# Designing a minibinder for a death-on-curing family toxin

The target was a type II toxin-antitoxin system death-on-curing family toxin from an unclassified Carboxydocella, possibly a single domain of it.

Target sequence: MKVLNIEQLLFLHFSIIEATGGSHGLRDLGLLKAAVARPWAGFGEVEFYPEIYDKAAVLTHSIINNHPFIDGNKRTGIAVGVLTLKINNINFKVDQEEMVRFVMQIAQGQVDWPQIAKWFRRHSCISRS

Starting binder: MSKRVKKVLKEIKKFNKKIKKIRKKAKKSGGNLKDFLDVNFGSHILKIVDLNFELLEALEEED

This is the structural model for those sequences.
Amino acid sequence: MKVLNIEQLLFLHFSIIEATGGSHGLRDLGLLKAAVARPWAGFGEVEFYPEIYDKAAVLTHSIINNHPFIDGNKRTGIAVGVLTLKINNINFKVDQEEMVRFVMQIAQGQVDWPQIAKWFRRHSCISRS
Amino acid sequence: MSKRVKKVLKEIKKFNKKIKKIRKKAKKSGGNLKDFLDVNFGSHILKIVDLNFELLEALEEED
Repeated sequence: MKVLNIEQLLFLHFSIIEATGGSHGLRDLGLLKAAVARPWAGFGEVEFYPEIYDKAAVLTHSIINNHPFIDGNKRTGIAVGVLTLKINNINFKVDQEEMVRFVMQIAQGQVDWPQIAKWFRRHSCISRS
Repeated sequence: MSKRVKKVLKEIKKFNKKIKKIRKKAKKSGGNLKDFLDVNFGSHILKIVDLNFELLEALEEED
């Protein structure tokens, strides 16, 4: 089970800003470190986020709501979640208007990580890698 | 740097140029930037994800 490290997340953010516009920059390194660590959080041998959909969901939620970047937090948050699924051999396919609307709901505090995990699972299928 | 990594980086640069032209055209013609963000933006984000996935795959082949 794979999750992005900080360097891979920084490059993804860079790619998003370069392609789609906005300001480059990291606003808070501590918040970025916390977002990358959150998927592995637990107590003893028990993981709080044991499934890949849960890990992708909390990573997406953390980036969108905690704003570690100066710009592109919504874009990077959904992108890192989907990329996390892809590196674990899961295809993700969704209507783009639905995706944008869902991301806005997350940013407005209307959607928590369990709902994001369900949404990822609903729009996903396991691919052969 | 491997041949595959260089190829993926070229594709990223080409995609960035294409999107920049689209954004410039939309702005110049008085197009609604919100429409770009709401409809086309989703597909552009997913393409960036695909390109980053290809880059990660190519980098793992170097190891």

All structures and binding outcomes here are computational predictions, not experimental measurements.

## Helix 1 beside the target's Glu18 and Ala19

The first variant carried the swap N16I in helix 1 of the binder, where Asn16 lay against the target's Glu18 and Ala19. The modelled interaction got stronger, and this variant became the template, the design on which later swaps were made. Ile16 touched the same residues, and its hydrocarbon probably suited the alanine methyl and the nonpolar stem of the glutamate better than an amide did.

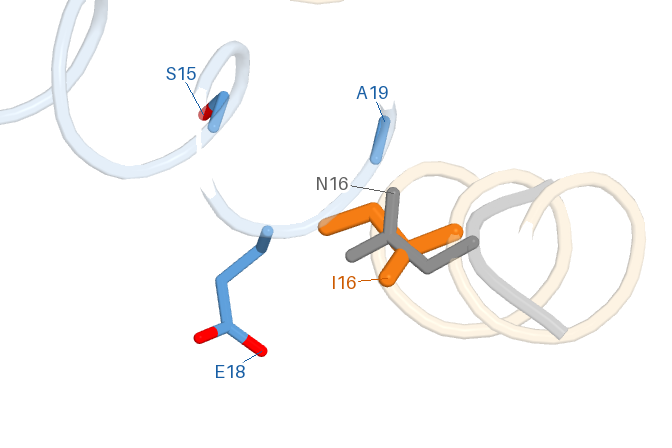
N16I beside the target's Ser15, Glu18 and Ala19, with the old side chain in gray, the new one in orange and target residues in blue. In every panel, a dashed line is a polar contact in that particular model; the text follows the consensus of the predictions, so the two can differ.

## Along helix 2

L56F replaced a binder leucine that rested on the target's Gln8 and Leu83. Predicted binding was essentially unchanged, so the template stayed. Phe56 kept both partners, suggesting that the site had room for a ring but offered it nothing extra.

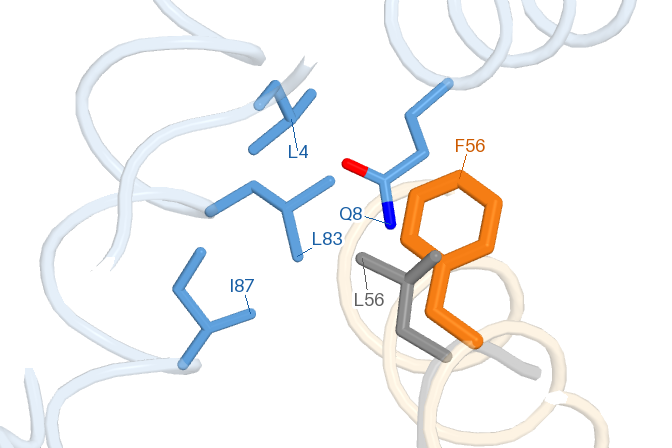
L56F with the target's Leu4, Gln8, Leu83 and Ile87.

The next variant combined D38G and L55I. The binder's Asp38 had only grazed the target's Val100, while Leu55 lay on the target's Phe11. The calculation disfavored the pair. Gly38 had no stable partner, Ile55 still met Phe11, and the binder's Phe41 lost touch with the target's Thr20. Glycine and isoleucine are both poorer helix formers than the residues they replaced, so either might have unsettled helix 2, but neither was tested alone.

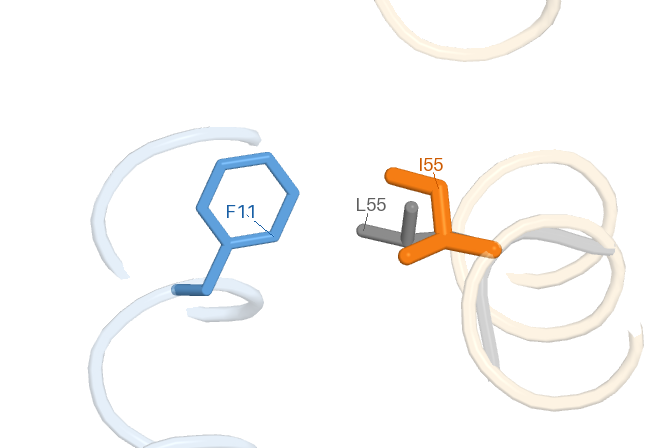
L55I next to the target's Phe11.

F53Q put a polar side chain where the binder's Phe53 had covered the target's Leu83, Lys86 and Ile87. The swap was predicted to be tolerated, without gain, and was not kept. Gln53 gave up Leu83 and Ile87 but stayed against Lys86 and hydrogen-bonded to its backbone. That bond may have offset the lost hydrophobic contact.

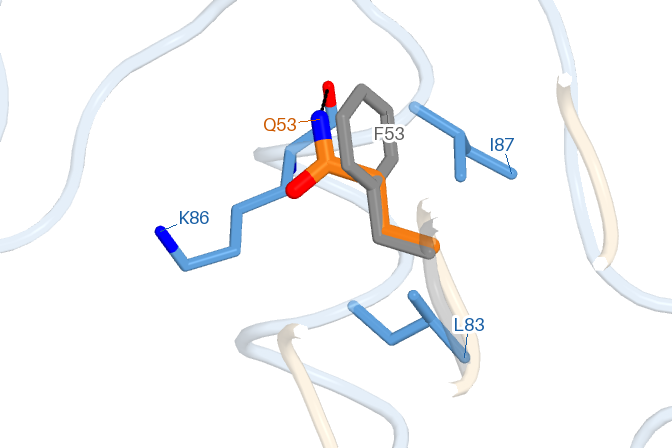
F53Q with the target's Leu83, Lys86 and Ile87.

D38N removed the charge from the binder's Asp38, which sat at the fringe of the target's Val100. The predicted effect was neutral, leaving the template as it was. Asn38 made the same glancing contact, so the charge apparently mattered little.

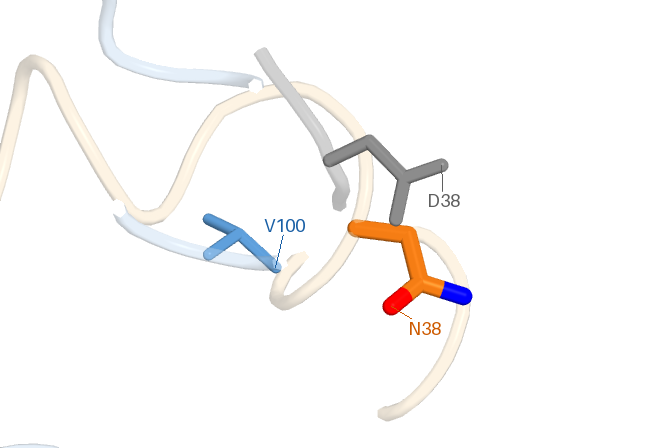
D38N near the target's Val100.

In V49L, leucine replaced the binder valine nestled among the target's Ala79, Val82 and Leu83. This variant was predicted to bind far worse, and it could not be placed reliably on the target. With no contacts to inspect, the reason is uncertain. Leucine branches farther from the backbone than valine, and that shape may not have fitted this hydrophobic patch.

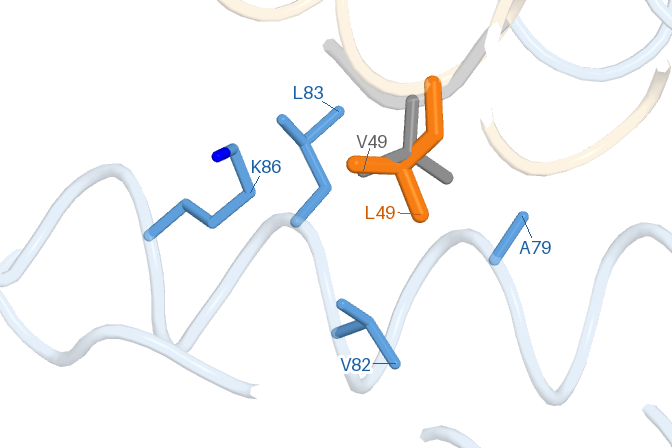
V49L with the target's Ala79, Val82, Leu83 and Lys86.

## Facing the target's Ser15 to Thr20 and Arg75 to Ile87

I16Y and F53L came together. The binder's Ile16 had touched the target's Glu18 and Ala19, and Phe53 had touched its Leu83, Lys86 and Ile87. The modelled interaction got weaker, and both swaps were dropped. Each new residue kept the old partners, and Tyr16 added a hydrogen bond to the target's Ser15, but the binder's Ile12 came away from the target's Phe11. The bulky tyrosine may have nudged helix 1, though the blame cannot be assigned to either swap.

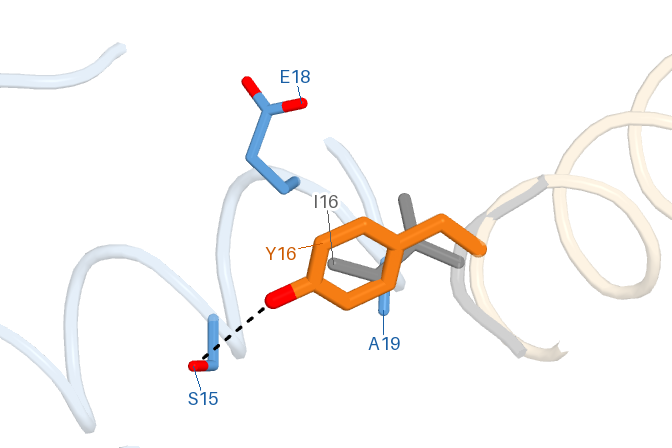
I16Y beside the target's Ser15, Glu18 and Ala19.

H44I changed a helix 2 histidine that just brushed the target's Thr20. The calculation favored it, and it joined Ile16 in the template. Ile44 made only light contact with the target's Ala19 and Thr20, while the binder's Lys20 settled against the target's Glu18. Such faint contacts hardly explain the gain, although a nonpolar residue may have sat more comfortably at this edge.

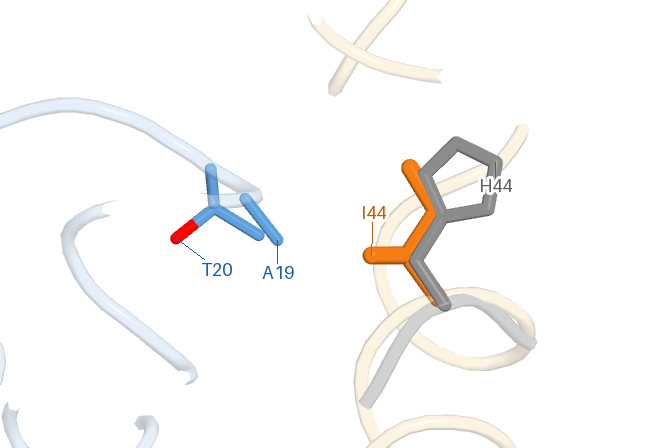
H44I near the target's Ala19 and Thr20.

Another variant paired I48Y with L56P in helix 2. The binder's Ile48 had rested on the target's Ser15 and Ala19, and Leu56 on its Gln8 and Leu83. The predicted effect was strongly negative, and no trustworthy binding arrangement emerged. Proline lacks the backbone NH that a helix needs, and tyrosine may have been too large for a close-fitting site. Either could have been responsible.

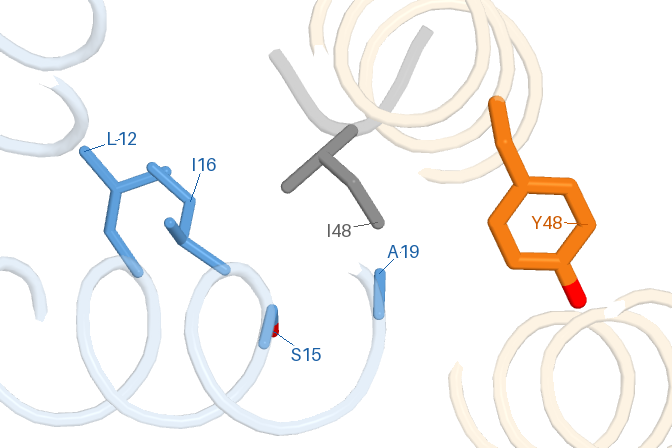
I48Y, with the variant laid onto the earlier design's pose, beside the target's Leu12, Ser15, Ile16 and Ala19.

I45R introduced a charge at the binder's Ile45, which lay against the target's Arg75, Ala79 and Met99. It was predicted to be damaging and was discarded. Arg45 retained Ala79 and Met99 but not Arg75, and the binder's Leu46, Val49 and Phe53 each lost a hydrophobic partner. A long, positive side chain near the target's own arginine probably disturbed the seating of helix 2.

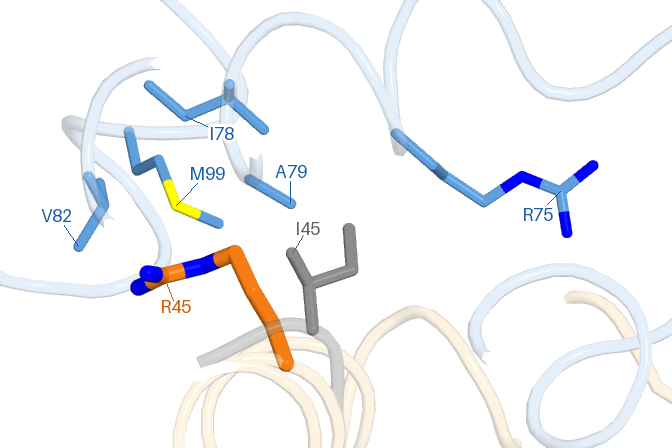
I45R with the target's Arg75, Ile78, Ala79, Val82 and Met99.

V49I and N52H altered neighboring turns of helix 2. The binder's Val49 had contacted the target's Ala79, Val82 and Leu83, and Asn52 its Phe11 and Leu12. Together the swaps were predicted to be advantageous, and both entered the template. Ile49 kept the valine's partners and also reached Lys86, while His52 kept those of the asparagine and added packing and a hydrogen bond with Ser15. Unlike leucine, isoleucine preserves valine's branch next to the backbone, which may be why it fitted. How the gain divided between the swaps is unknown.

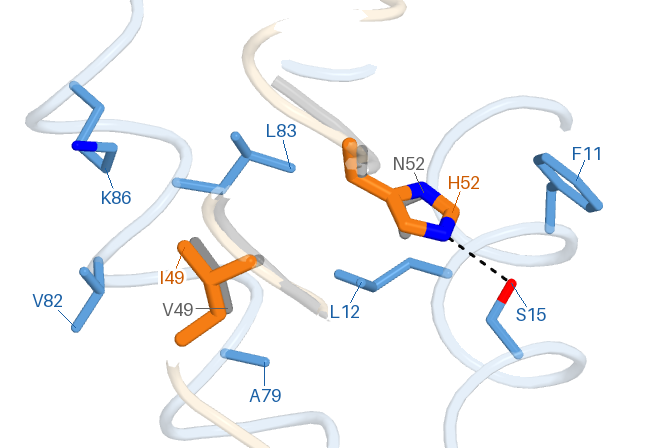
V49I and N52H with the target's Phe11, Leu12, Ser15, Ala79, Val82, Leu83 and Lys86.

## Around the target's Phe11, Arg75 and Gln96

F41W enlarged the binder ring that lay on the target's Thr20 and Arg75. The modelled interaction held about level, and the template was retained. Trp41 kept Arg75 but left Thr20 for the target's Ile78, Val100 and Val103. Meanwhile the binder's Gly42 lost its backbone hydrogen bond to the target's Gln96, so gains and losses may have cancelled.

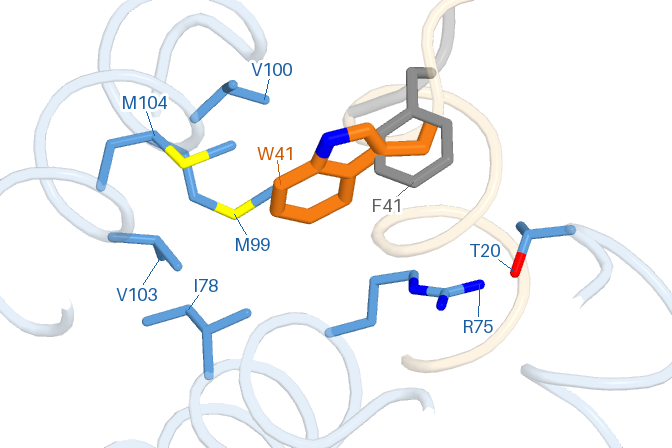
F41W among the target's Thr20, Arg75, Ile78, Val100 and Val103.

K13F changed a helix 1 lysine that had no lasting contact with the target. The calculation showed no real preference, and the swap was not adopted. Phe13 did reach the target's Phe11 and Phe14, a reminder that added contact need not improve predicted binding.

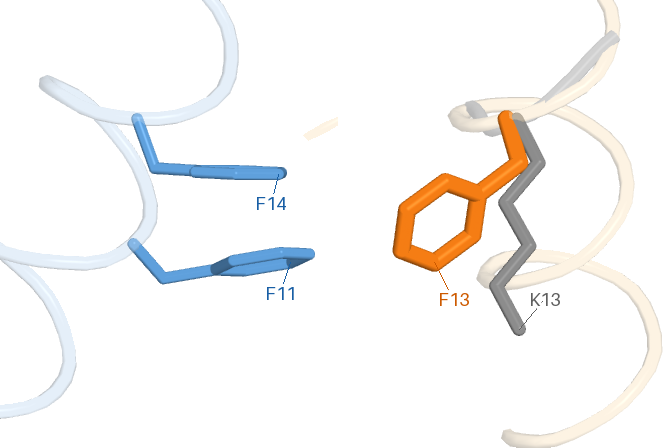
K13F beside the target's Phe11 and Phe14.

F41W returned alongside S43A. The binder's Phe41 had touched the target's Thr20 and Arg75, and the backbone of Ser43 had hydrogen-bonded to the target's Gln96. This variant was predicted to bind about as well as the template, which it did not replace. Trp41 again reached Val100 and Val103, and Ala43 kept the bond to Gln96. Because that bond used the backbone, the serine hydroxyl was probably dispensable.

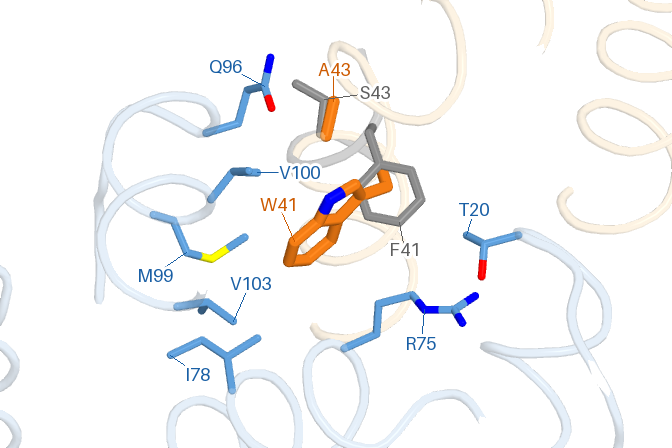
F41W and S43A with the target's Thr20, Arg75, Gln96, Val100 and Val103.

V39Y was combined with F41E. The binder's Val39 had made a backbone hydrogen bond to the target's Gln96, and Phe41 had lain on its Thr20 and Arg75. The predicted effect was negligible, so neither swap was carried forward. Tyr39 found no steady partner, and the binder's Ser43 also lost its bond to Gln96. Glu41 kept both of the ring's partners, and its negative charge near Arg75 may have compensated, although no salt bridge appeared.

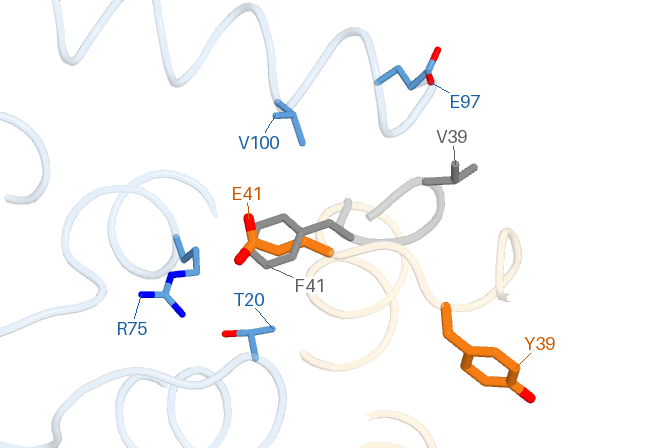
F41E and V39Y with the target's Thr20, Arg75, Glu97 and Val100.

F41W was then paired with F53E, replacing the binder ring on the target's Thr20 and Arg75 and the one on its Leu83, Lys86 and Ile87. The pair was predicted to be tolerated but brought no advantage, and the template stood. Trp41 contacted Arg75, Val100 and Val103, while Glu53 traded Leu83 and Ile87 for a salt bridge with Lys86. As with glutamine, a polar interaction seemed able to stand in for hydrophobic packing here.

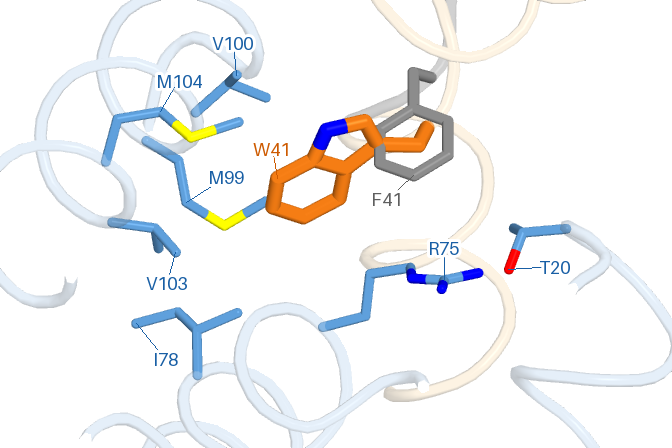
F41W with the target's Thr20, Arg75, Met99, Val100 and Val103.

L55F placed a ring where the binder's Leu55 met the target's Phe11. Predicted binding scarcely moved, and leucine was kept. Phe55 touched only that same residue, apparently no more usefully.

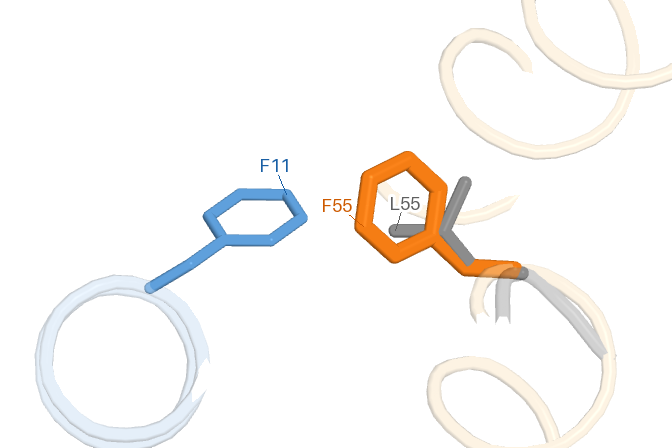
L55F next to the target's Phe11.

## The assembled interface

The best design carried N16I, H44I, V49I and N52H. It was predicted to bind far better than the starting binder, and its interface was modelled with confidence.

Final binder: MSKRVKKVLKEIKKFIKKIKKIRKKAKKSGGNLKDFLDVNFGSIILKIIDLHFELLEALEEED

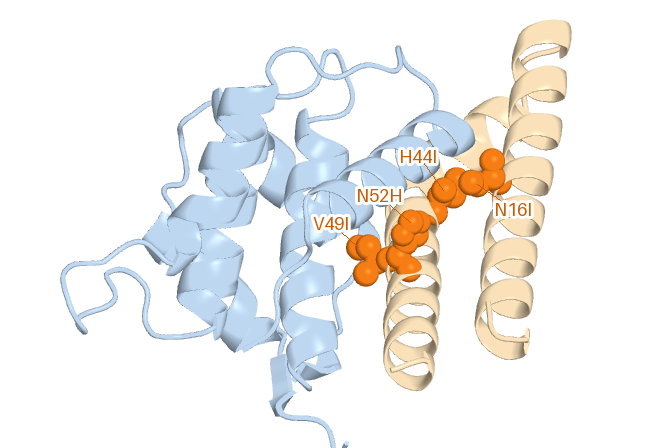
The whole final complex, with the target in pale blue, the binder in pale orange and the side chains that differ from the start as orange spheres.

## What this target wants from a binder

The predictions favored a helix with compact hydrophobic side chains along its center. In the final model, the binder's Ile45 met the target's Ile16, Arg75 and Met99, Ile48 met its Ser15 and Ile16, and Ile49 met its Ala79, Val82, Leu83 and Lys86. The calculation also preferred isoleucine at binder positions 16 and 44, and His52, bonded to the target's Ser15, in combination with Ile49.

Around this core, the binder's Leu9, Ile12 and Leu55 covered the target's Phe11. The binder's Lys20, Asp50 and Glu60 formed salt bridges with the target's Glu18, Lys86 and Lys2, respectively, though these binder residues were never varied. Binder positions 41 and 53 accepted either aromatic or acidic side chains, and extra aromatic bulk at 13, 41, 55 or 56 brought no predicted gain.

The predictions argued against leucine at binder position 49 and arginine at 45. They also disfavored Tyr48 with Pro56 (strongly), Gly38 with Ile55, and Tyr16 with Leu53, each tested only as a pair. Overall, they favored close shape matching on an intact helix over simply adding contacts.